The target was an actinomycete protein containing a transcription factor zinc-finger domain, possibly represented here by a single domain: MTQANYLDGNAAAGALSEFFAVDITAAVGQCNGCGRTGVFAEARLYVDAPGLVARCAGCDGVLLRVVTTTNDTYLDLRGLTYLRISNSPG

The starting design was a 70-residue minibinder: SEYFRRKHRDLMRKKREINNENYRKEDDLERRGVSIESDEFMIFMREFLRKLLAFNREMLAYLEEVEANS

Folding the sequences together gives this model.
């Protein structure tokens, strides 16, 4: 079996921690393509040079993209209708 | 409620317009061979993210309004 093309939710937490001050994998987001709402940890994270792409587990649409260059890191949220980070008292 | 359905529809239209503008600009950068290391690419990505974060706040405010009236 070849290596999987994506990271699962737990592996994704590690990869994304370099870009977010909070643990984004617990955040709730809505896919802009199909409307699925869920915990971001359920997204499928693909390593895709020069960065990362997170895709909806339901429709495989792009949720967010991280582009890493020599001097900068860019975040592209176009595939999310919204992203909400819940407070612990939730 | 018709108010909330209309507001949601208007927000989704706004999101679509933001995304379409950014797809067109991205396509233009790609066609012109603009490097991801360039200042032009940096400026594009920064402005795009700024617009997306502003929309995210607007969408969350709508959701809070919906929840408060449920």
């Amino acid at each position: 079996m070849t290596q999987a093309n994506y990271l699962d939710g737990n592996a994704a937490a590690g990869a994304l921690s370099e870009f977010f001050a909070v643990d984004i994998t617990a955040a709730v987001g809505q896919c802009n393509g199909c409307g699925r709402t869920g915990v971001f940890a359920e997204a499928r994270l693909y390593v895709d040079a020069p960065g990362l792409v997170a895709r909806c587990a339901g429709c495989d649409g792009v949720l967010l993209r991280v582009v890493t260059t020599t001097n900068d890191t860019y975040l592209d949220l176009r595939g999310l209708t919204y992203l909400r980070i819940s407070n612990s008292p939730g | 409620s018709e108010y909330f359905r209309r507001k949601h529809r208007d927000l989704m239209r706004k999101k679509r317009e933001i995304n379409n503008e950014n797809y067109r600009k991205e396509d233009d950068l790609e066609r012109r061979g603009v490097s991801i290391e360039s200042d032009e690419f940096m400026i594009f990505m920064r402005e795009f993210l700024r617009k997306l974060l502003a929309f995210n706040r607007e969408m969350l405010a709508y959701l809070e309004e919906v929840e408060a009236n449920s």

The site comprised target strands bearing Tyr74, Asp76, Tyr82 and Arg84, together with loops bearing Thr69, Thr70, Asp72 and Arg78. The binder faced it with two helices and their connecting loop. Each round altered the best design so far, the incumbent. All structures and shifts in binding were computed, and none was checked by experiment.

## Round 1: positions 19, 23 and 45

Asn19Asp + Tyr23Trp + Met45Thr altered both helices. Binder Asn19 and Tyr23 lay against target Arg78, Asn19 also hydrogen-bonding to its backbone, while Met45 met target Tyr74. Predicted binding was far weaker. No reliable complex emerged, and the loss could not be assigned to one replacement.

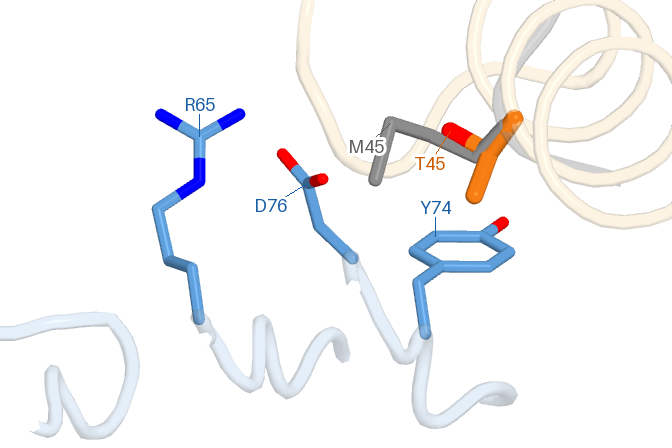
Met45Thr overlaid on the incumbent's pose, with the old side chain gray, the new one orange, and target Arg65, Tyr74 and Asp76 blue. In every panel, a dashed line is a polar contact in that particular model; the description keeps to bonds found in a majority of the models.

## Round 2: position 23

Tyr23Ser removed the ring resting on target Arg78. Predicted affinity fell sharply, and the binder's placement became uncertain. Serine was probably too short to support the arginine.

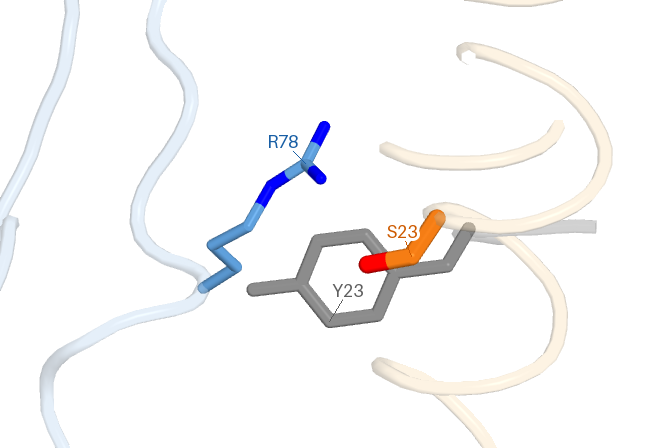
Tyr23Ser beside target Arg78.

## Round 3: position 60

Leu60Gly removed a second-helix side chain touching target Tyr82 and Arg84. The result was much weaker predicted binding, with no dependable pose. Glycine may have both left a gap and loosened the helix.

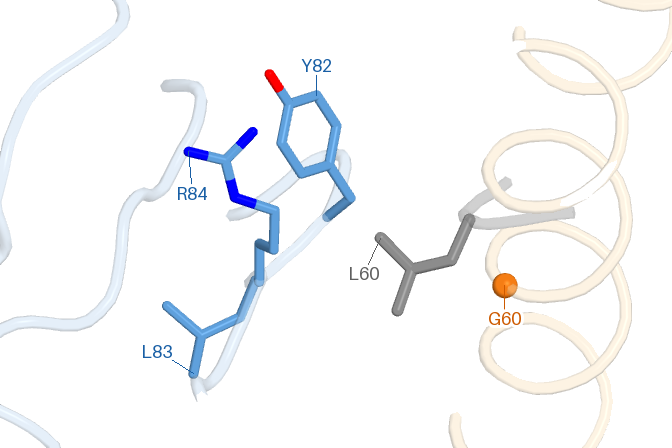
Leu60Gly with target Tyr82, Leu83 and Arg84.

## Round 4: position 37

Glu37Leu replaced a loop residue that touched target Thr69 and hydrogen-bonded to the side chain and backbone of Thr70. Predicted affinity was far lower. The docking was unresolved, plausibly because leucine's side chain cannot form hydrogen bonds.

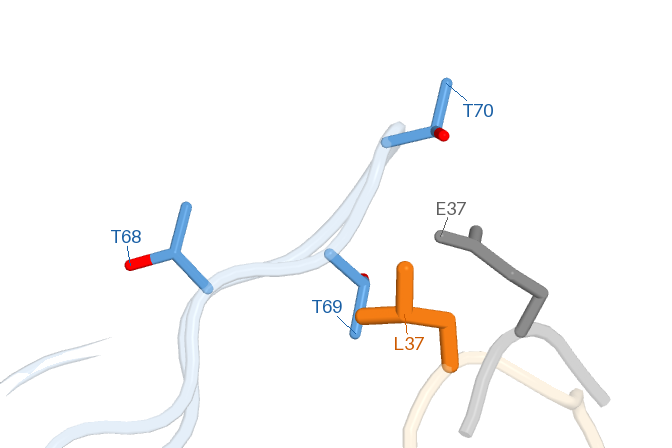
Glu37Leu superimposed on the incumbent's pose, with target Thr68, Thr69 and Thr70.

## Round 5: positions 15, 36 and 52

Lys15Leu + Ile36Ser + Leu52Ile followed. Binder Lys15 met target Arg78 and hydrogen-bonded to the Leu80 backbone, Ile36 touched target Pro50 and Thr69, and Leu52 lay on target Leu77 and Arg78. Computed binding weakened greatly, leaving no trustworthy geometry. Lost hydrogen bonding or poorer packing could have been responsible.

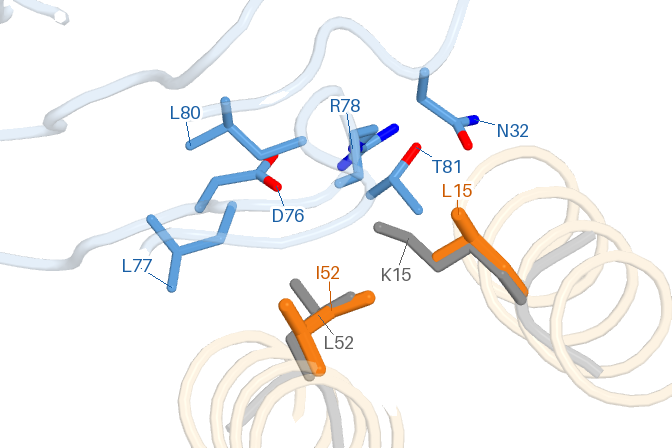
Lys15Leu + Leu52Ile overlaid on the incumbent's pose, near target Arg78, Leu77 and Leu80.

## Round 6: positions 15, 19 and 37

Lys15Arg + Asn19Asp + Glu37Gln changed the residues bonded to the target backbone at Leu80, Arg78 and Thr70, respectively. Predicted affinity dropped steeply, and the new contacts were uncertain. Such bonds may tolerate little change: aspartate, for example, lacks asparagine's donor group.

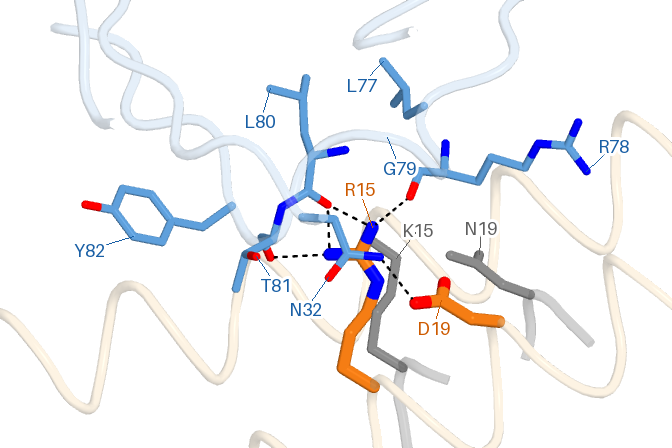
Lys15Arg + Asn19Asp with target Asn32 and Leu77 through Tyr82.

## Round 7: position 49

Leu49Met changed a second-helix residue seated on target Leu75 and Leu77. Predicted binding was stronger, and the variant became the incumbent. Methionine contacted target Tyr74 instead, perhaps because its flexible, unbranched chain could reach the ring.

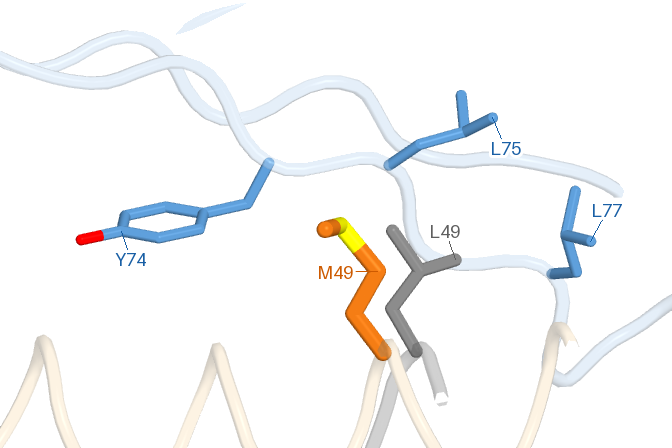
Leu49Met with target Tyr74, Leu75 and Leu77.

## Round 8: positions 42, 49 and 59

Met42Arg + Met49Leu + Met59Tyr lay along the second helix. Binder Met42 grazed target Asp72 and Tyr74, Met49 touched that same tyrosine, and Met59 covered target Thr81 and Tyr82. Predicted affinity rose, and all three replacements were carried forward.

Arg42 formed a salt bridge with target Asp72 and leaned on Tyr74, the restored Leu49 regained its original partners, and Tyr59 kept those of methionine. The new charge pair and a broader aromatic surface may both have helped, but neither was tested alone.

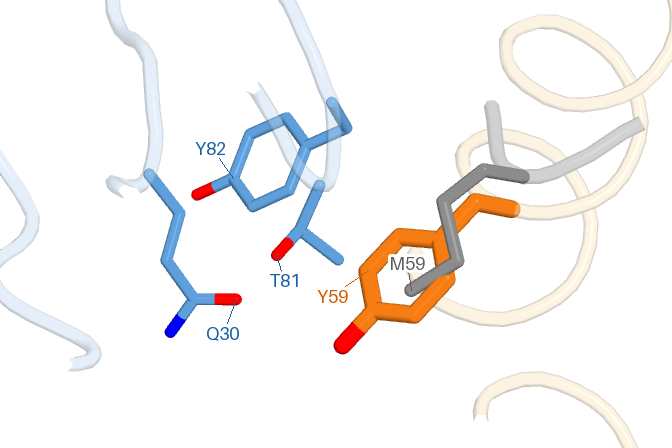
Met59Tyr with target Gln30, Thr81 and Tyr82.

## Round 9: positions 63, 64 and 67

Leu63Val + Glu64Ile + Glu67Lys altered the second helix's end. Binder Leu63 touched target Tyr82, while Glu64 brushed target Arg84 and Glu67 formed a salt bridge with it. Predicted binding was much weaker, with no settled pose. Repulsion between lysine and arginine was one possible contributor.

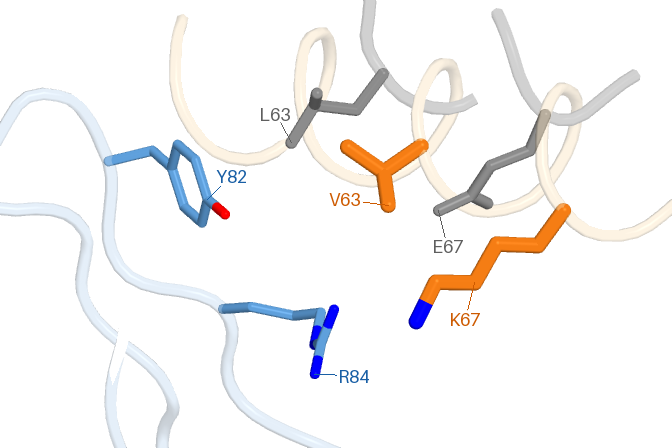
Leu63Val + Glu67Lys beside target Tyr82 and Arg84.

## Round 10: position 46

Arg46Lys exchanged a second-helix residue salt-bridged to target Asp72. Predicted affinity was essentially unchanged, so the incumbent stayed. Lysine made no persistent contact, suggesting that this bridge was dispensable, perhaps because binder Arg42 also served the aspartate.

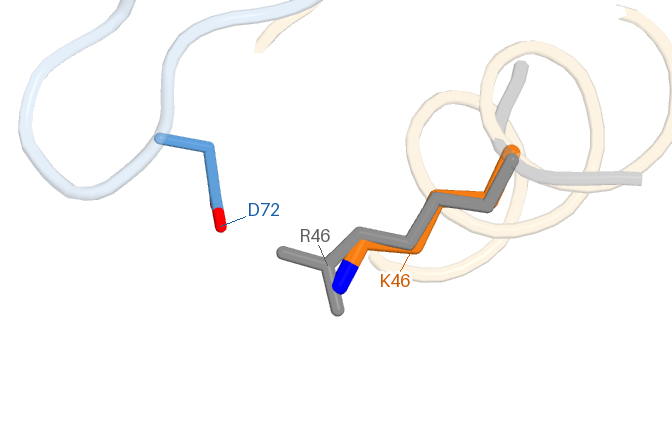
Arg46Lys beside target Asp72.

## Round 11: position 38

Ser38Ala changed a loop residue with no lasting target contact. Predicted affinity was far lower, and the binder could not be placed reliably. Interface contacts did not explain this, although serine may have stabilized the loop.

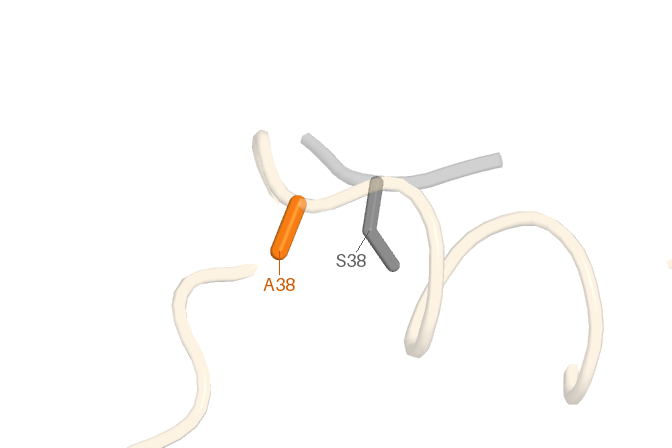
Ser38Ala, with no target residue near enough to draw.

## Round 12: positions 37, 42 and 63

Glu37Tyr + Arg42Glu + Leu63Asp replaced partners of target Thr70, Asp72 and Tyr82, respectively. Modelled binding weakened severely and no credible complex remained. Likely liabilities included lost hydrogen bonds, an acid facing an acid, and a charge in a nonpolar contact.

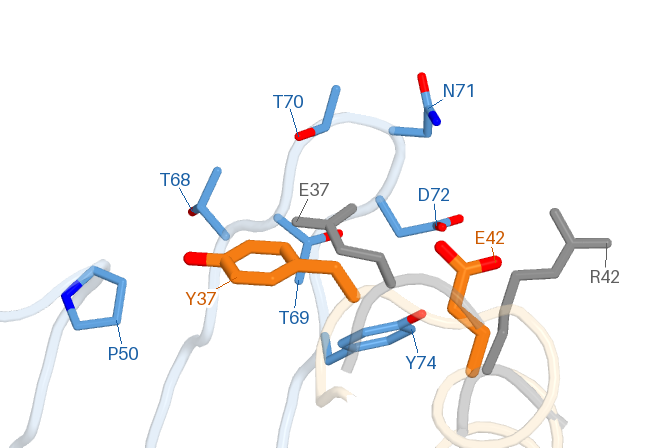
Glu37Tyr + Arg42Glu superimposed on the incumbent's pose, near target Thr69, Thr70, Asp72 and Tyr74.

## Round 13: positions 19, 56 and 63

Asn19Gln + Asn56Phe + Leu63Asp changed the asparagines bonded to the target backbone at Arg78 and Leu83, and the leucine on target Tyr82. Much lower predicted affinity followed, with an uncertain pose. Disrupted backbone bonds could have contributed, as could the new charge.

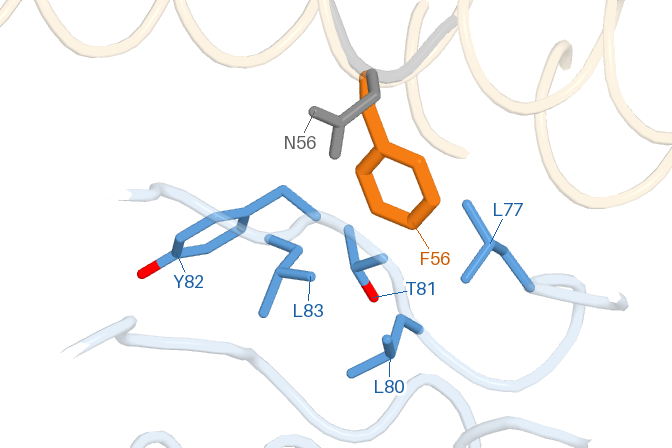
Asn56Phe overlaid on the incumbent's pose, with target Leu77 and Leu80 through Leu83.

## Round 14: position 67

Glu67Asn replaced the salt-bridge partner of target Arg84. Predicted binding was far weaker. Asparagine held no stable contact, and elsewhere binder Glu37 lost its packing against target Thr70 and binder Arg46 its bridge to target Asp72. The charge pair at position 67 may therefore have steadied the whole binder.

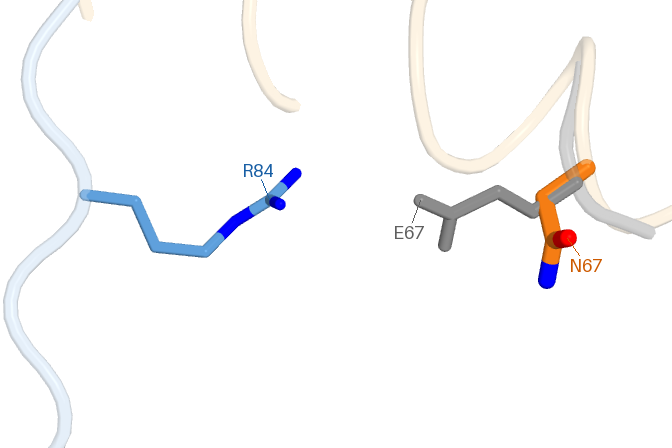
Glu67Asn beside target Arg84.

## Round 15: position 22

Asn22Lys altered a first-helix residue that only skimmed target Asp76 and Arg78. Predicted affinity fell markedly, and no clear arrangement was found. A long, positive side chain may have crowded or repelled the arginine.

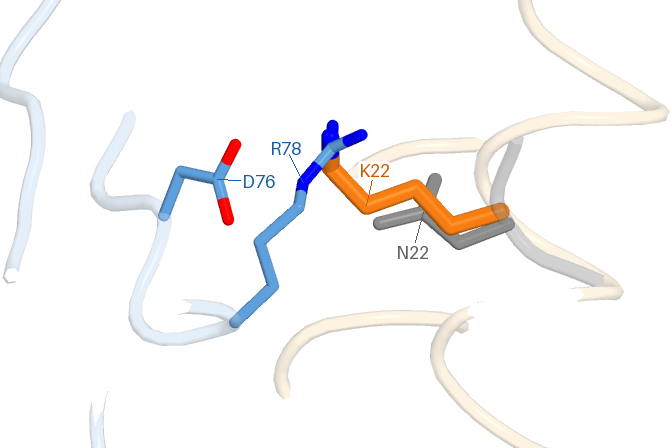
Asn22Lys superimposed on the incumbent's pose, with target Asp76 and Arg78.

## Round 16: positions 5, 56 and 59

Arg5Met + Asn56Met + Tyr59Phe came next. Binder Arg5 had no regular target partner, Asn56 bonded to the target's Leu83 backbone, and Tyr59 covered target Thr81 and Tyr82. Computed binding was much weaker and the docking unreliable. As in round 13, losing Asn56 was a plausible but unisolated cause.

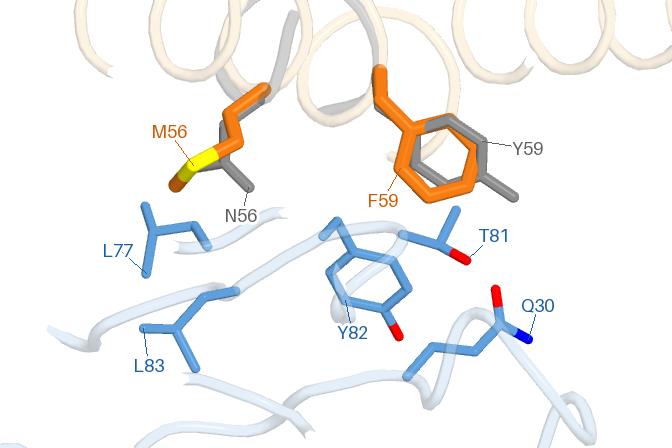
Asn56Met + Tyr59Phe overlaid on the incumbent's pose, near target Thr81, Tyr82 and Leu83.

## Round 17: position 36

Ile36Phe enlarged the loop residue resting on target Thr69. The variant had far lower predicted affinity and no well-defined pose. The ring was possibly too bulky for this position.

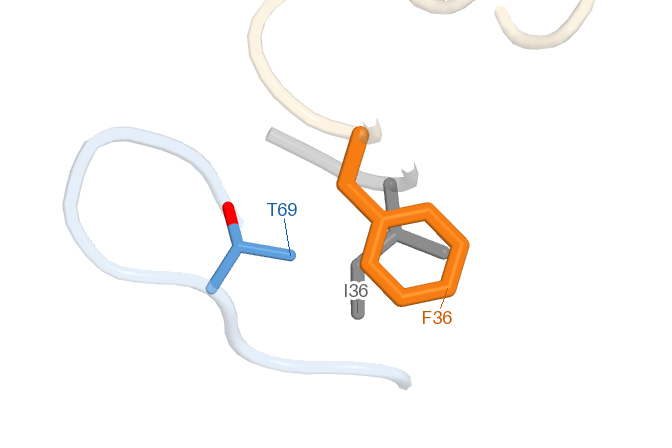
Ile36Phe superimposed on the incumbent's pose, beside target Thr69.

## Round 18: position 48

Phe48Met replaced a second-helix ring that had touched target Asp76 and Arg78 in the starting design but lacked steady contact in the incumbent. Predicted binding strengthened, and the replacement was kept. Methionine lay against both residues, although binder Lys15 lost a contact with target Asn32. A flexible chain probably fitted this surface more readily than a rigid ring.

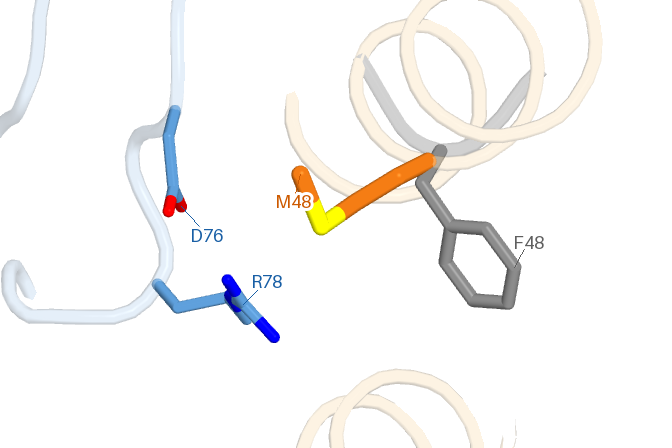
Phe48Met with target Asp76 and Arg78.

## Round 19: position 22

Asn22Ser shortened a residue in marginal contact with target Arg78. Predicted affinity stayed about level, and the incumbent was retained. Serine hydrogen-bonded to the arginine, a gain perhaps offset by the cost of displacing water.

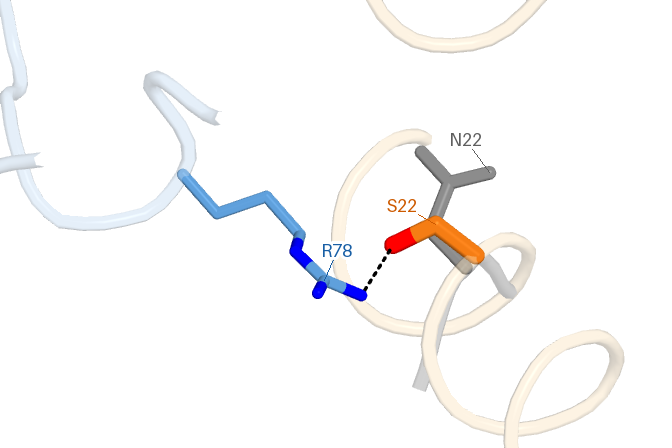
Asn22Ser beside target Arg78.

## The preferred interface

The best design came from round 18. It differed from the start by Met42Arg + Phe48Met + Met59Tyr and had far stronger predicted binding: SEYFRRKHRDLMRKKREINNENYRKEDDLERRGVSIESDEFRIFMREMLRKLLAFNREYLAYLEEVEANS

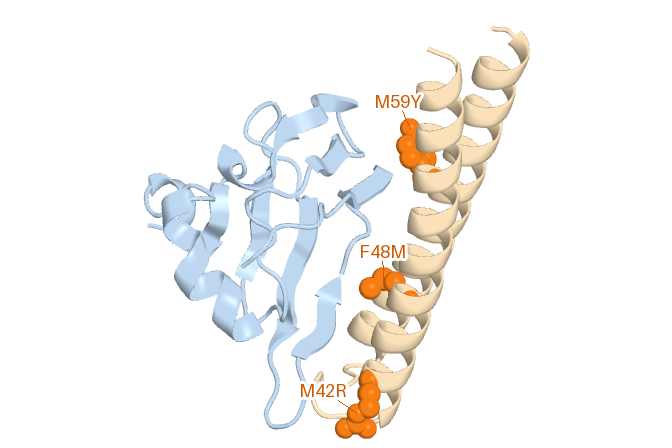
The final complex, with the target pale blue, the binder pale orange, and side chains differing from the start as orange spheres.

The predictions favored a binder that surrounded target Arg78 with Lys15, Asn19, an aromatic Tyr23, an acidic Glu26, a flexible Met48 and Leu52. Nonpolar packing ran along the second helix: Phe41 and Met45 on target Tyr74, Leu49 on target Leu75 and Leu77, and Tyr59, Leu60 and Leu63 on target Tyr82. Methionine also suited position 49. Binder Lys15, Asn19, Glu37 and Asn56 supplied hydrogen bonds to the target backbone, and complementary charges flanked the packing, with Arg42 facing target Asp72 and Glu67 facing target Arg84.

Judged by single replacements, the predictions favored retaining Ser38 and avoiding serine at binder position 23, glycine at 60, leucine at 37, a bulky ring at 36, lysine at 22 and loss of the acid at 67. Lysine at 46 and serine at 22 were tolerated without predicted gain.